Scientist: The site on enhancer of rudimentary homolog, from Peromyscus, mixes hydrophobic and aromatic side chains with charges of both signs, spread over helices and loops. How does a nanobody cover the greasy parts while accommodating the charges?

The target sequence is: MSHTILLVQPHQEVRRQDLRYESVNECTEDVCKMYEEHLKRMNPNSPSITYDISQLFDFIDDLADPSCLVDRADTQTYQRYNKDWIKEKIYVLLPRQAQKAGK

The starting nanobody is: QVQLQESGGGLVQPGGSLRLSCAASGRVSKYDRMSWFRQAPGKEREFVAVALKFLDKTFYADSVQGRFTVSRDDAKNTVYLQMNSLKPEDTAVYYCAIIRLIIRRGETVYWGQGTQVTVSA

Predicted structure:
């Protein structure tokens, strides 16, 4: 049972994926984590990752045609949203983050 | 680093109008929230208005809704607060603020030095 489905190709070496979530909040969090995995690969010695929202949004702009399907309650159908909607949800839903560093 | 300079404060009679300006130096992005806050004597600093360029939206404290208008000129890195129908309770130091979201940390706030607005007969 998926409330939210993200259709995304995280980078050119990975196939297009259908990532499933229980909420829009969970989906937007995972989008942030995709960028963070990229940053960790570039900076493996950093104990924590923080970044400007403009950096995340440039990353999203570089994704190949991302879209988000959100369950319309009692209709068994999905509403489709584009990357601009995804950016707006991140901008509104994630004003602050608890920072967890790796060990 | 961002530096903010407010101007346009002063003494005005009830029912009058003032326009505050805040010029930012340094880098300001369309994702930064350009805001006005105010602090009356003996009170906590309170939110007045915010302009969200990215969402093309403005928000206001209930106490100023319909009387104040926030706008921004991105070419000049300047935010304005048009204050109409001023009341004695609007008397405060008005602060410009830029609120920048840093993901996994929260918000960084850059404050101006403030400009005094006094509404008195």

Colleague: We can take it step by step, comparing each variant with the working design, the best so far. All structures and outcomes here are computed by a predictive model, not measured. Numbering runs sequentially along each chain, without an antibody scheme.

Scientist: The first step pairs Arg33Glu in CDR1 with Leu52Glu in CDR2. Arg33 hydrogen-bonds to the backbone of target Tyr91, and Leu52 only grazes that tyrosine. Is this favourable for binding?

Colleague: Yes, it is predicted to be favourable, and both mutations enter the working design. Glu33 hydrogen-bonds to target Tyr91, rests against it and forms a salt bridge with target Arg96. Glu52 also lies against the tyrosine, and framework Phe47 reaches target Gln99. Offering acid to Arg96 plausibly helps, though neither mutation can take the credit alone.

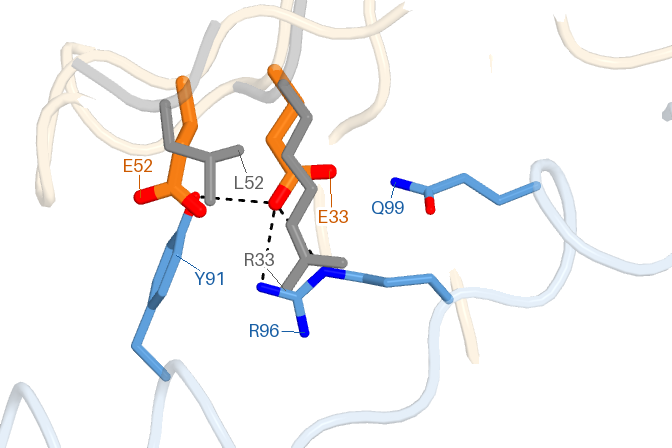
Arg33Glu and Leu52Glu near target Tyr91, Arg96 and Gln99, with old side chains gray, new ones orange and target residues blue. In every panel, a dashed line is a polar contact in that particular model; only those that persist from model to model count as bonds in the text.

Scientist: In CDR3, Arg104 forms salt bridges with target Glu29 and Glu36. What does Arg104Tyr do to affinity?

Colleague: Predicted affinity decreases, so arginine stays. Tyrosine touches target Glu36 and hydrogen-bonds to it, but both salt bridges go. A neutral hydroxyl is probably a poor substitute for a positive charge between two carboxylates.

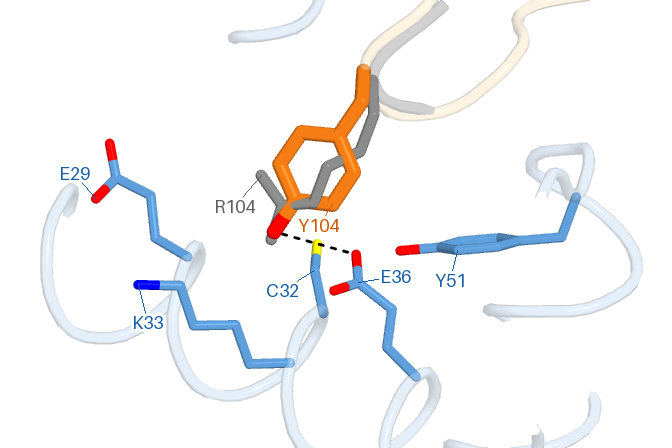
Arg104Tyr with target Glu29, Glu36 and their neighbours.

Scientist: Suppose Arg104Tyr comes with Glu52Ile, changing both the partner of those glutamates and a residue lying against target Tyr91. How does binding shift?

Colleague: It shifts downward in the prediction, and neither is kept. Ile52 still meets the target tyrosine, while Tyr104 touches target Glu36 without a hydrogen bond. The missing salt bridges could account for the loss, so this says little about isoleucine.

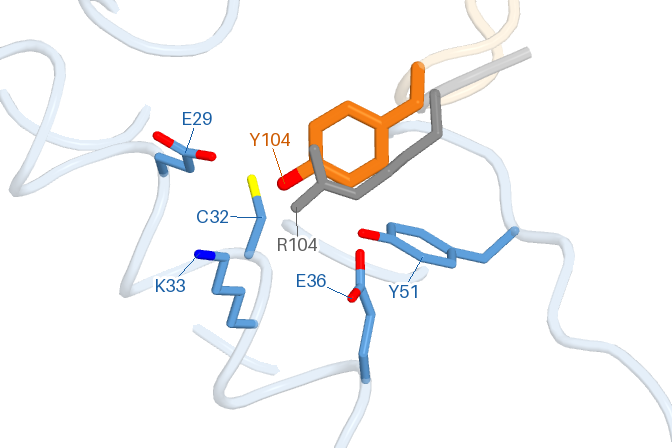
Arg104Tyr, from the paired mutation, beside target Glu29 and Glu36.

Scientist: Gly106 in CDR3 makes only glancing contact with target Gln97. Would you expect Gly106Thr to destabilise the complex?

Colleague: No, the complex is predicted to be greatly stabilised, and Thr106 joins the working design. Threonine settles against target Gln97, while binder Glu107 trades its packing on target Ala98 for Arg96. The added side chain probably supplies surface that glycine lacks, and its branching may steady the loop.

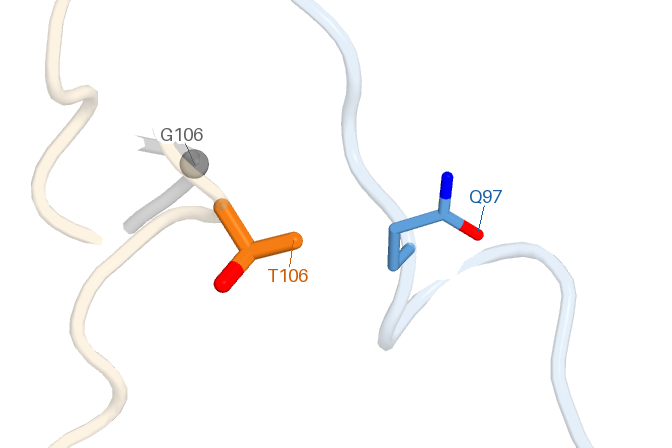
Gly106Thr beside target Gln97.

Scientist: Next come Glu33Lys and Leu101Pro. Glu33 engages target Tyr91 and Arg96. Leu101, in CDR3, nestles among target Ile53, Tyr91, Leu94 and Arg96, with a main-chain hydrogen bond to Ile53. How would binding respond?

Colleague: It would likely weaken a great deal, so both are dropped. The binder's Lys33 puts a positive charge near target Arg96. Pro101 keeps the main-chain bond but no longer reaches target Tyr91 or Arg96. Repulsion and poorer packing may both contribute.

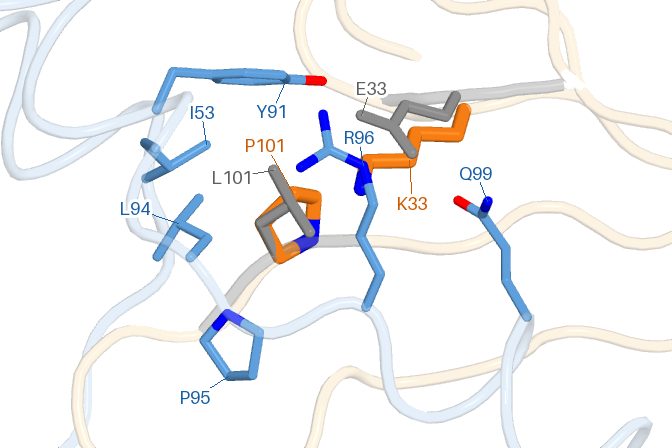
Leu101Pro and Glu33Lys amid target Ile53, Tyr91, Leu94 and Arg96.

Scientist: Is Glu33Trp favourable, with a large neutral ring replacing the acid that contacts target Tyr91 and Arg96?

Colleague: No, it is predicted to be unfavourable, and Glu33 stays. Tryptophan hydrogen-bonds to target Tyr91 and leans on Arg96, but cannot form the salt bridge. Binder Phe37, Phe47 and Thr106 also lose their hold on target Ala98, Gln99 and Gln97, respectively. Both the lost charge and the added bulk may matter.

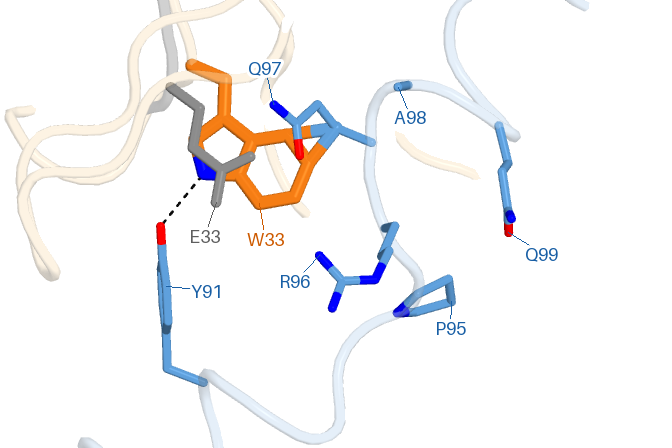
Glu33Trp with target Tyr91 and the stretch from Pro95 to Gln99.

Scientist: Binder Glu33 and Glu52 both touch target Tyr91, and Glu33 pairs with Arg96. What is the effect of Glu33Arg with Glu52Arg on affinity?

Colleague: Predicted affinity falls sharply, and the pair is discarded. Both arginines hydrogen-bond to the backbone of target Lys103, but both also sit near target Arg96. The framework contacts with target Ala98 and Gln99 disappear. Crowding positive charges together probably costs more than the new bonds repay.

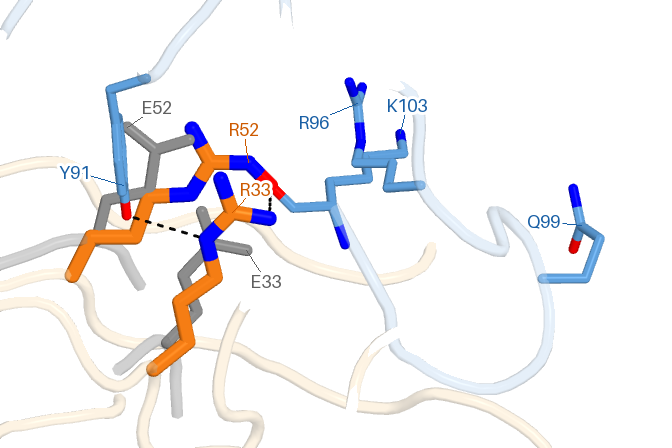
Glu33Arg and Glu52Arg near target Tyr91, Arg96 and Lys103.

Scientist: Phe54 in CDR2 lies against target Phe57, Lys87, Glu88 and Tyr91. Does binding shift with Phe54Trp?

Colleague: Predicted binding stays about level, so the working design keeps phenylalanine. Tryptophan touches the same residues. The patch seems to have room for a larger ring without rewarding it.

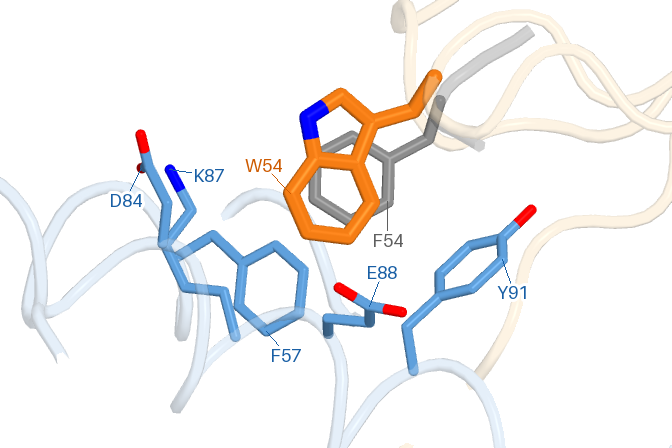
Phe54Trp among target Phe57, Lys87, Glu88 and Tyr91.

Scientist: Would Arg104Gln destabilise the complex, putting an amide where arginine bridges target Glu29 and Glu36?

Colleague: Yes, it is likely destabilised severely, and the mutation is dropped. No reliable binding arrangement emerges, so I can't describe its contacts. Glutamine is shorter and uncharged, which presumably leaves those acids without an adequate partner.

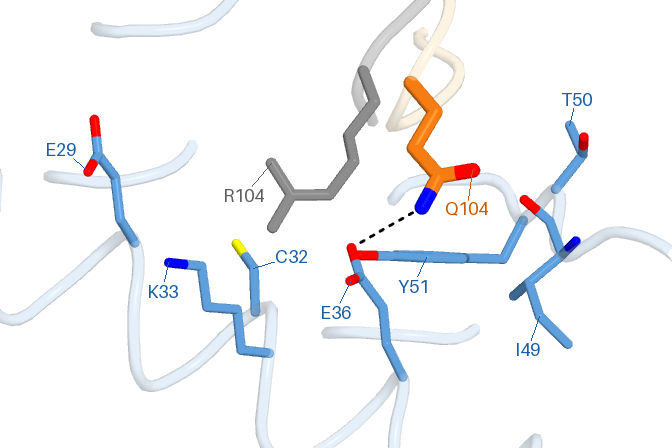
Arg104Gln with target Glu29, Glu36 and surrounding residues.

Scientist: And if the binder took on Arg104Leu, presenting a hydrophobic side chain to those same target glutamates?

Colleague: Binding would likely weaken greatly, so Arg104 remains. Leucine rests against target Glu36 but offers neither charge nor side-chain hydrogen bonds. Simply occupying the space appears insufficient.

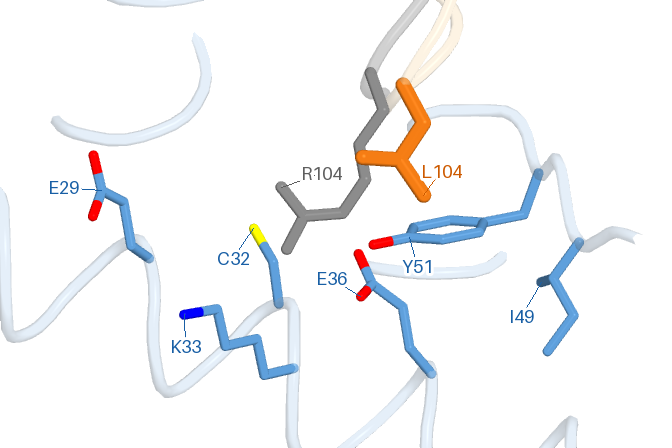
Arg104Leu near target Glu29 and Glu36.

Scientist: Now take Glu33Arg with Phe59Arg. Glu33 has its salt bridge to target Arg96, while Phe59 in CDR2 has no consistent target contact. Is that favourable?

Colleague: No, it is predicted to be strongly unfavourable, and neither carries forward. Arg59 hydrogen-bonds to the backbone of target Gly102, and binder Arg27 gains a salt bridge with target Asp52. But Arg33 faces the like charge of target Arg96, and the framework again loses target Ala98 and Gln99. I suspect the charge reversal, although Arg59 could share the blame.

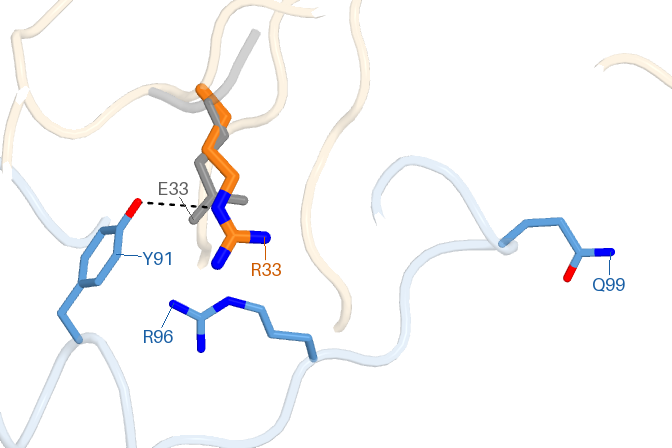
Glu33Arg beside target Tyr91, Arg96 and Gln99.

Scientist: In CDR3, Arg100 rests on target Asp52. Glu107 touches target Arg96 and Gln97 and hydrogen-bonds to the backbone of Gln97 and Ala98. How do Arg100Met and Glu107Gly together affect affinity?

Colleague: Predicted affinity drops steeply, so both are set aside. Met100 preserves the contact with target Asp52, but Gly107 hardly reaches target Gln97 and the hydrogen bonds vanish. Binder Glu33 also loses target Tyr91. Removing the glutamate may unmoor this part of the interface, though the lost charge at binder position 100 could matter too.

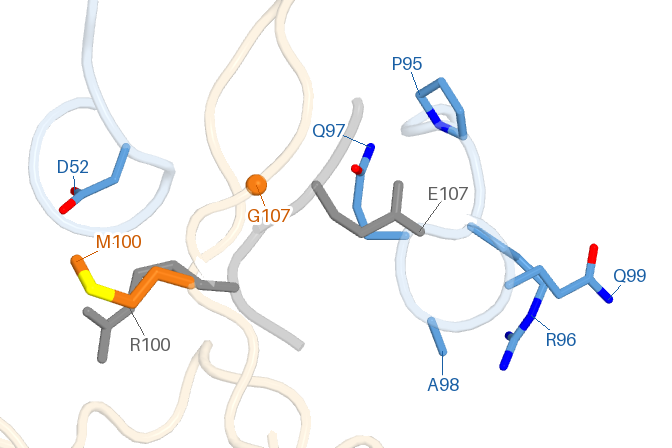
Glu107Gly and Arg100Met with target Asp52 and Pro95 through Gln99.

Scientist: What about Leu101Val alone, shortening the side chain that sits among target Ile53, Tyr91, Leu94 and Arg96? Which way does binding shift?

Colleague: Far downward, by prediction, and leucine stays. The model finds no dependable placement for this variant, so any explanation is tentative. Valine is still hydrophobic, but it branches closer to the backbone and may not span those neighbours.

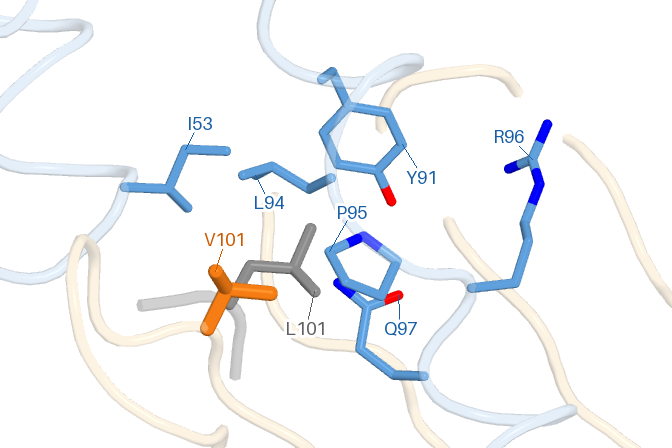
Leu101Val with target Ile53, Tyr91, Leu94 and Arg96.

Scientist: Ile103 in CDR3 touches target Tyr51, Leu56 and Leu94, and its backbone hydrogen-bonds to that of Tyr51. Would Ile103Arg destabilise the complex?

Colleague: Yes, it likely would, so Ile103 is retained. Arginine gains salt bridges with target Glu29 and Glu36 and touches Cys32, Tyr51 and Leu94. However, the backbone bond and the contact with target Leu56 go. Those acids already have a partner in the working design, Arg104, so a second may not repay the lost fit.

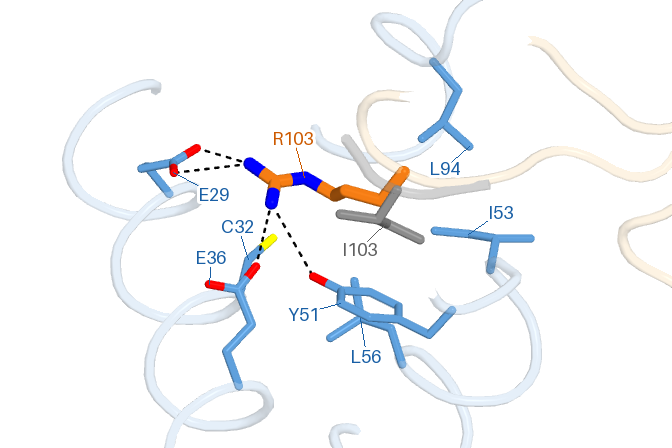
Ile103Arg among target Glu29, Glu36, Tyr51, Leu56 and Leu94.

Scientist: Glu33Lys with Arg104Val changes the binder's partners for target Arg96 and for target Glu29 and Glu36. How would binding respond?

Colleague: It would likely weaken drastically, and the working design stands. There is no trustworthy model of the complex to inspect. Removing charge pairing at both sites is a plausible cause, but their shares can't be separated.

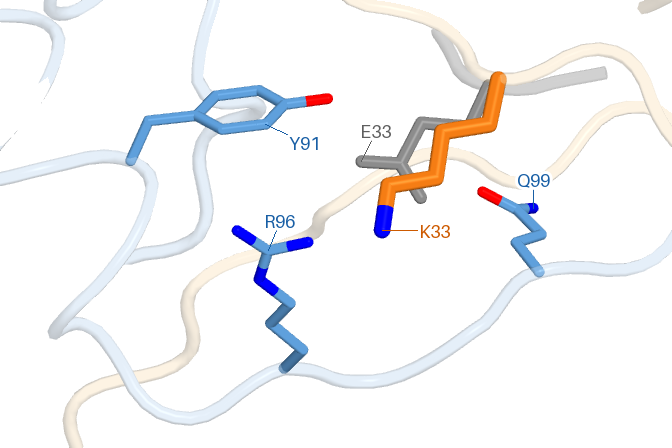
Glu33Lys, from the paired mutation, near target Tyr91, Arg96 and Gln99.

Scientist: Phe54Tyr adds a hydroxyl to the ring touching target Phe57, Lys87, Glu88 and Tyr91. Is it favourable?

Colleague: It is predicted to be neutral, and Phe54 stays. Tyrosine keeps target Phe57 and Tyr91 while letting go of Lys87 and Glu88. Together with the tryptophan result, that suggests the aromatic neighbours matter most here.

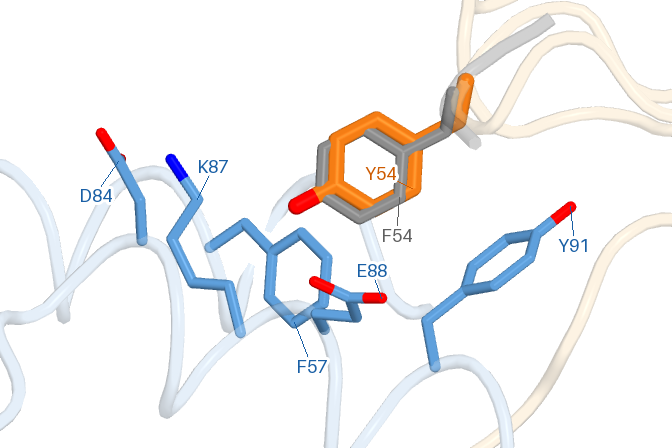
Phe54Tyr with target Phe57, Lys87, Glu88 and Tyr91.

Scientist: Consider Arg104Tyr again, now with Thr106 present and Arg104 still bridging target Glu29 and Glu36. What happens to affinity?

Colleague: Predicted affinity decreases heavily, so arginine is kept. Tyrosine again touches and hydrogen-bonds to target Glu36, without the salt bridges. The missing charge probably explains the direction, but the contacts don't explain why the loss is larger this time.

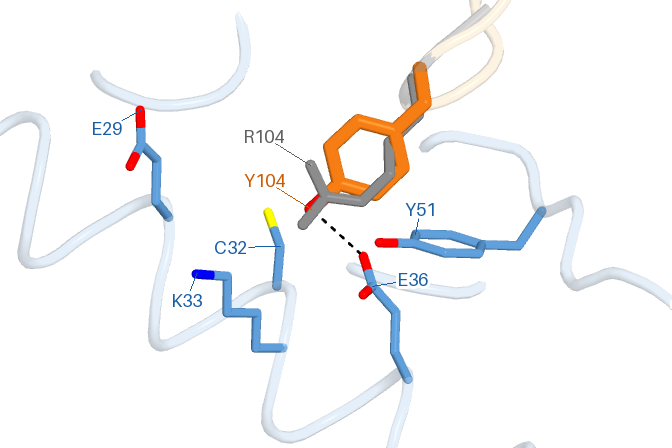
Arg104Tyr in the Thr106 design, near target Glu29 and Glu36.

Scientist: Glu52Asp shortens the binder acid against target Tyr91, while Leu101Phe enlarges the residue among target Ile53, Tyr91, Leu94 and Arg96. How does binding shift with both?

Colleague: The prediction shifts far downward, and neither is adopted. No convincing bound arrangement appears. Phenylalanine might crowd the space that leucine fits, or aspartate might fall short of the tyrosine; this step can't distinguish them.

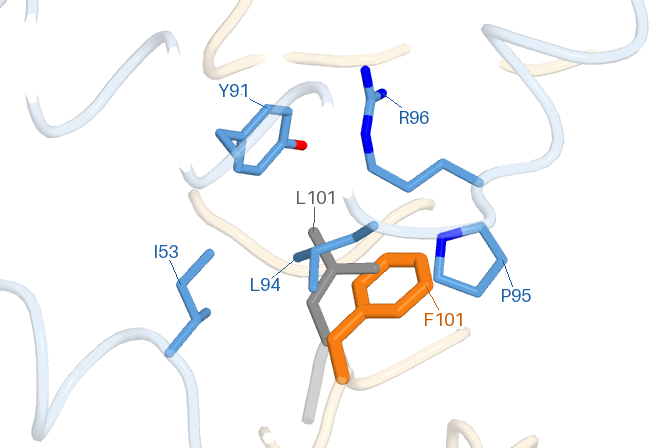
Leu101Phe, from the paired mutation, amid target Ile53, Tyr91, Leu94 and Arg96.

Scientist: Which design comes out best overall?

Colleague: The one carrying Arg33Glu, Leu52Glu and Gly106Thr. It is predicted to bind far better than the starting nanobody, with a confidently modelled interface.

Its sequence is: QVQLQESGGGLVQPGGSLRLSCAASGRVSKYDEMSWFRQAPGKEREFVAVAEKFLDKTFYADSVQGRFTVSRDDAKNTVYLQMNSLKPEDTAVYYCAIIRLIIRRTETVYWGQGTQVTVSA

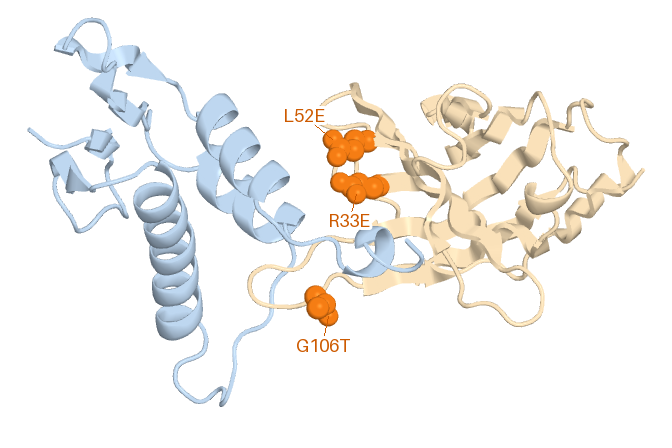
The final complex, with the target pale blue, the binder pale orange and side chains that differ from the start as orange spheres.

Scientist: So what does this target want from a binder?

Colleague: The predictions favour matched charges around a closely fitted hydrophobic centre. They favour an acid at binder position 33 facing target Arg96, and arginine at 104 facing target Glu29 and Glu36. In the centre, they favour leucine at 101 and isoleucine at 103, whose backbones also bond to target Ile53 and Tyr51. Threonine at 106 does much better than glycine against target Gln97. Phenylalanine, tyrosine and tryptophan serve about equally at 54, beside target Phe57 and Tyr91. Binder Glu52 and Glu107 look worth keeping, though neither is changed alone.

The predictions disfavour positive charge near target Arg96, neutral replacements for binder Glu33 or Arg104, shortening Leu101, and trading Ile103's packing and backbone bond for extra salt bridges.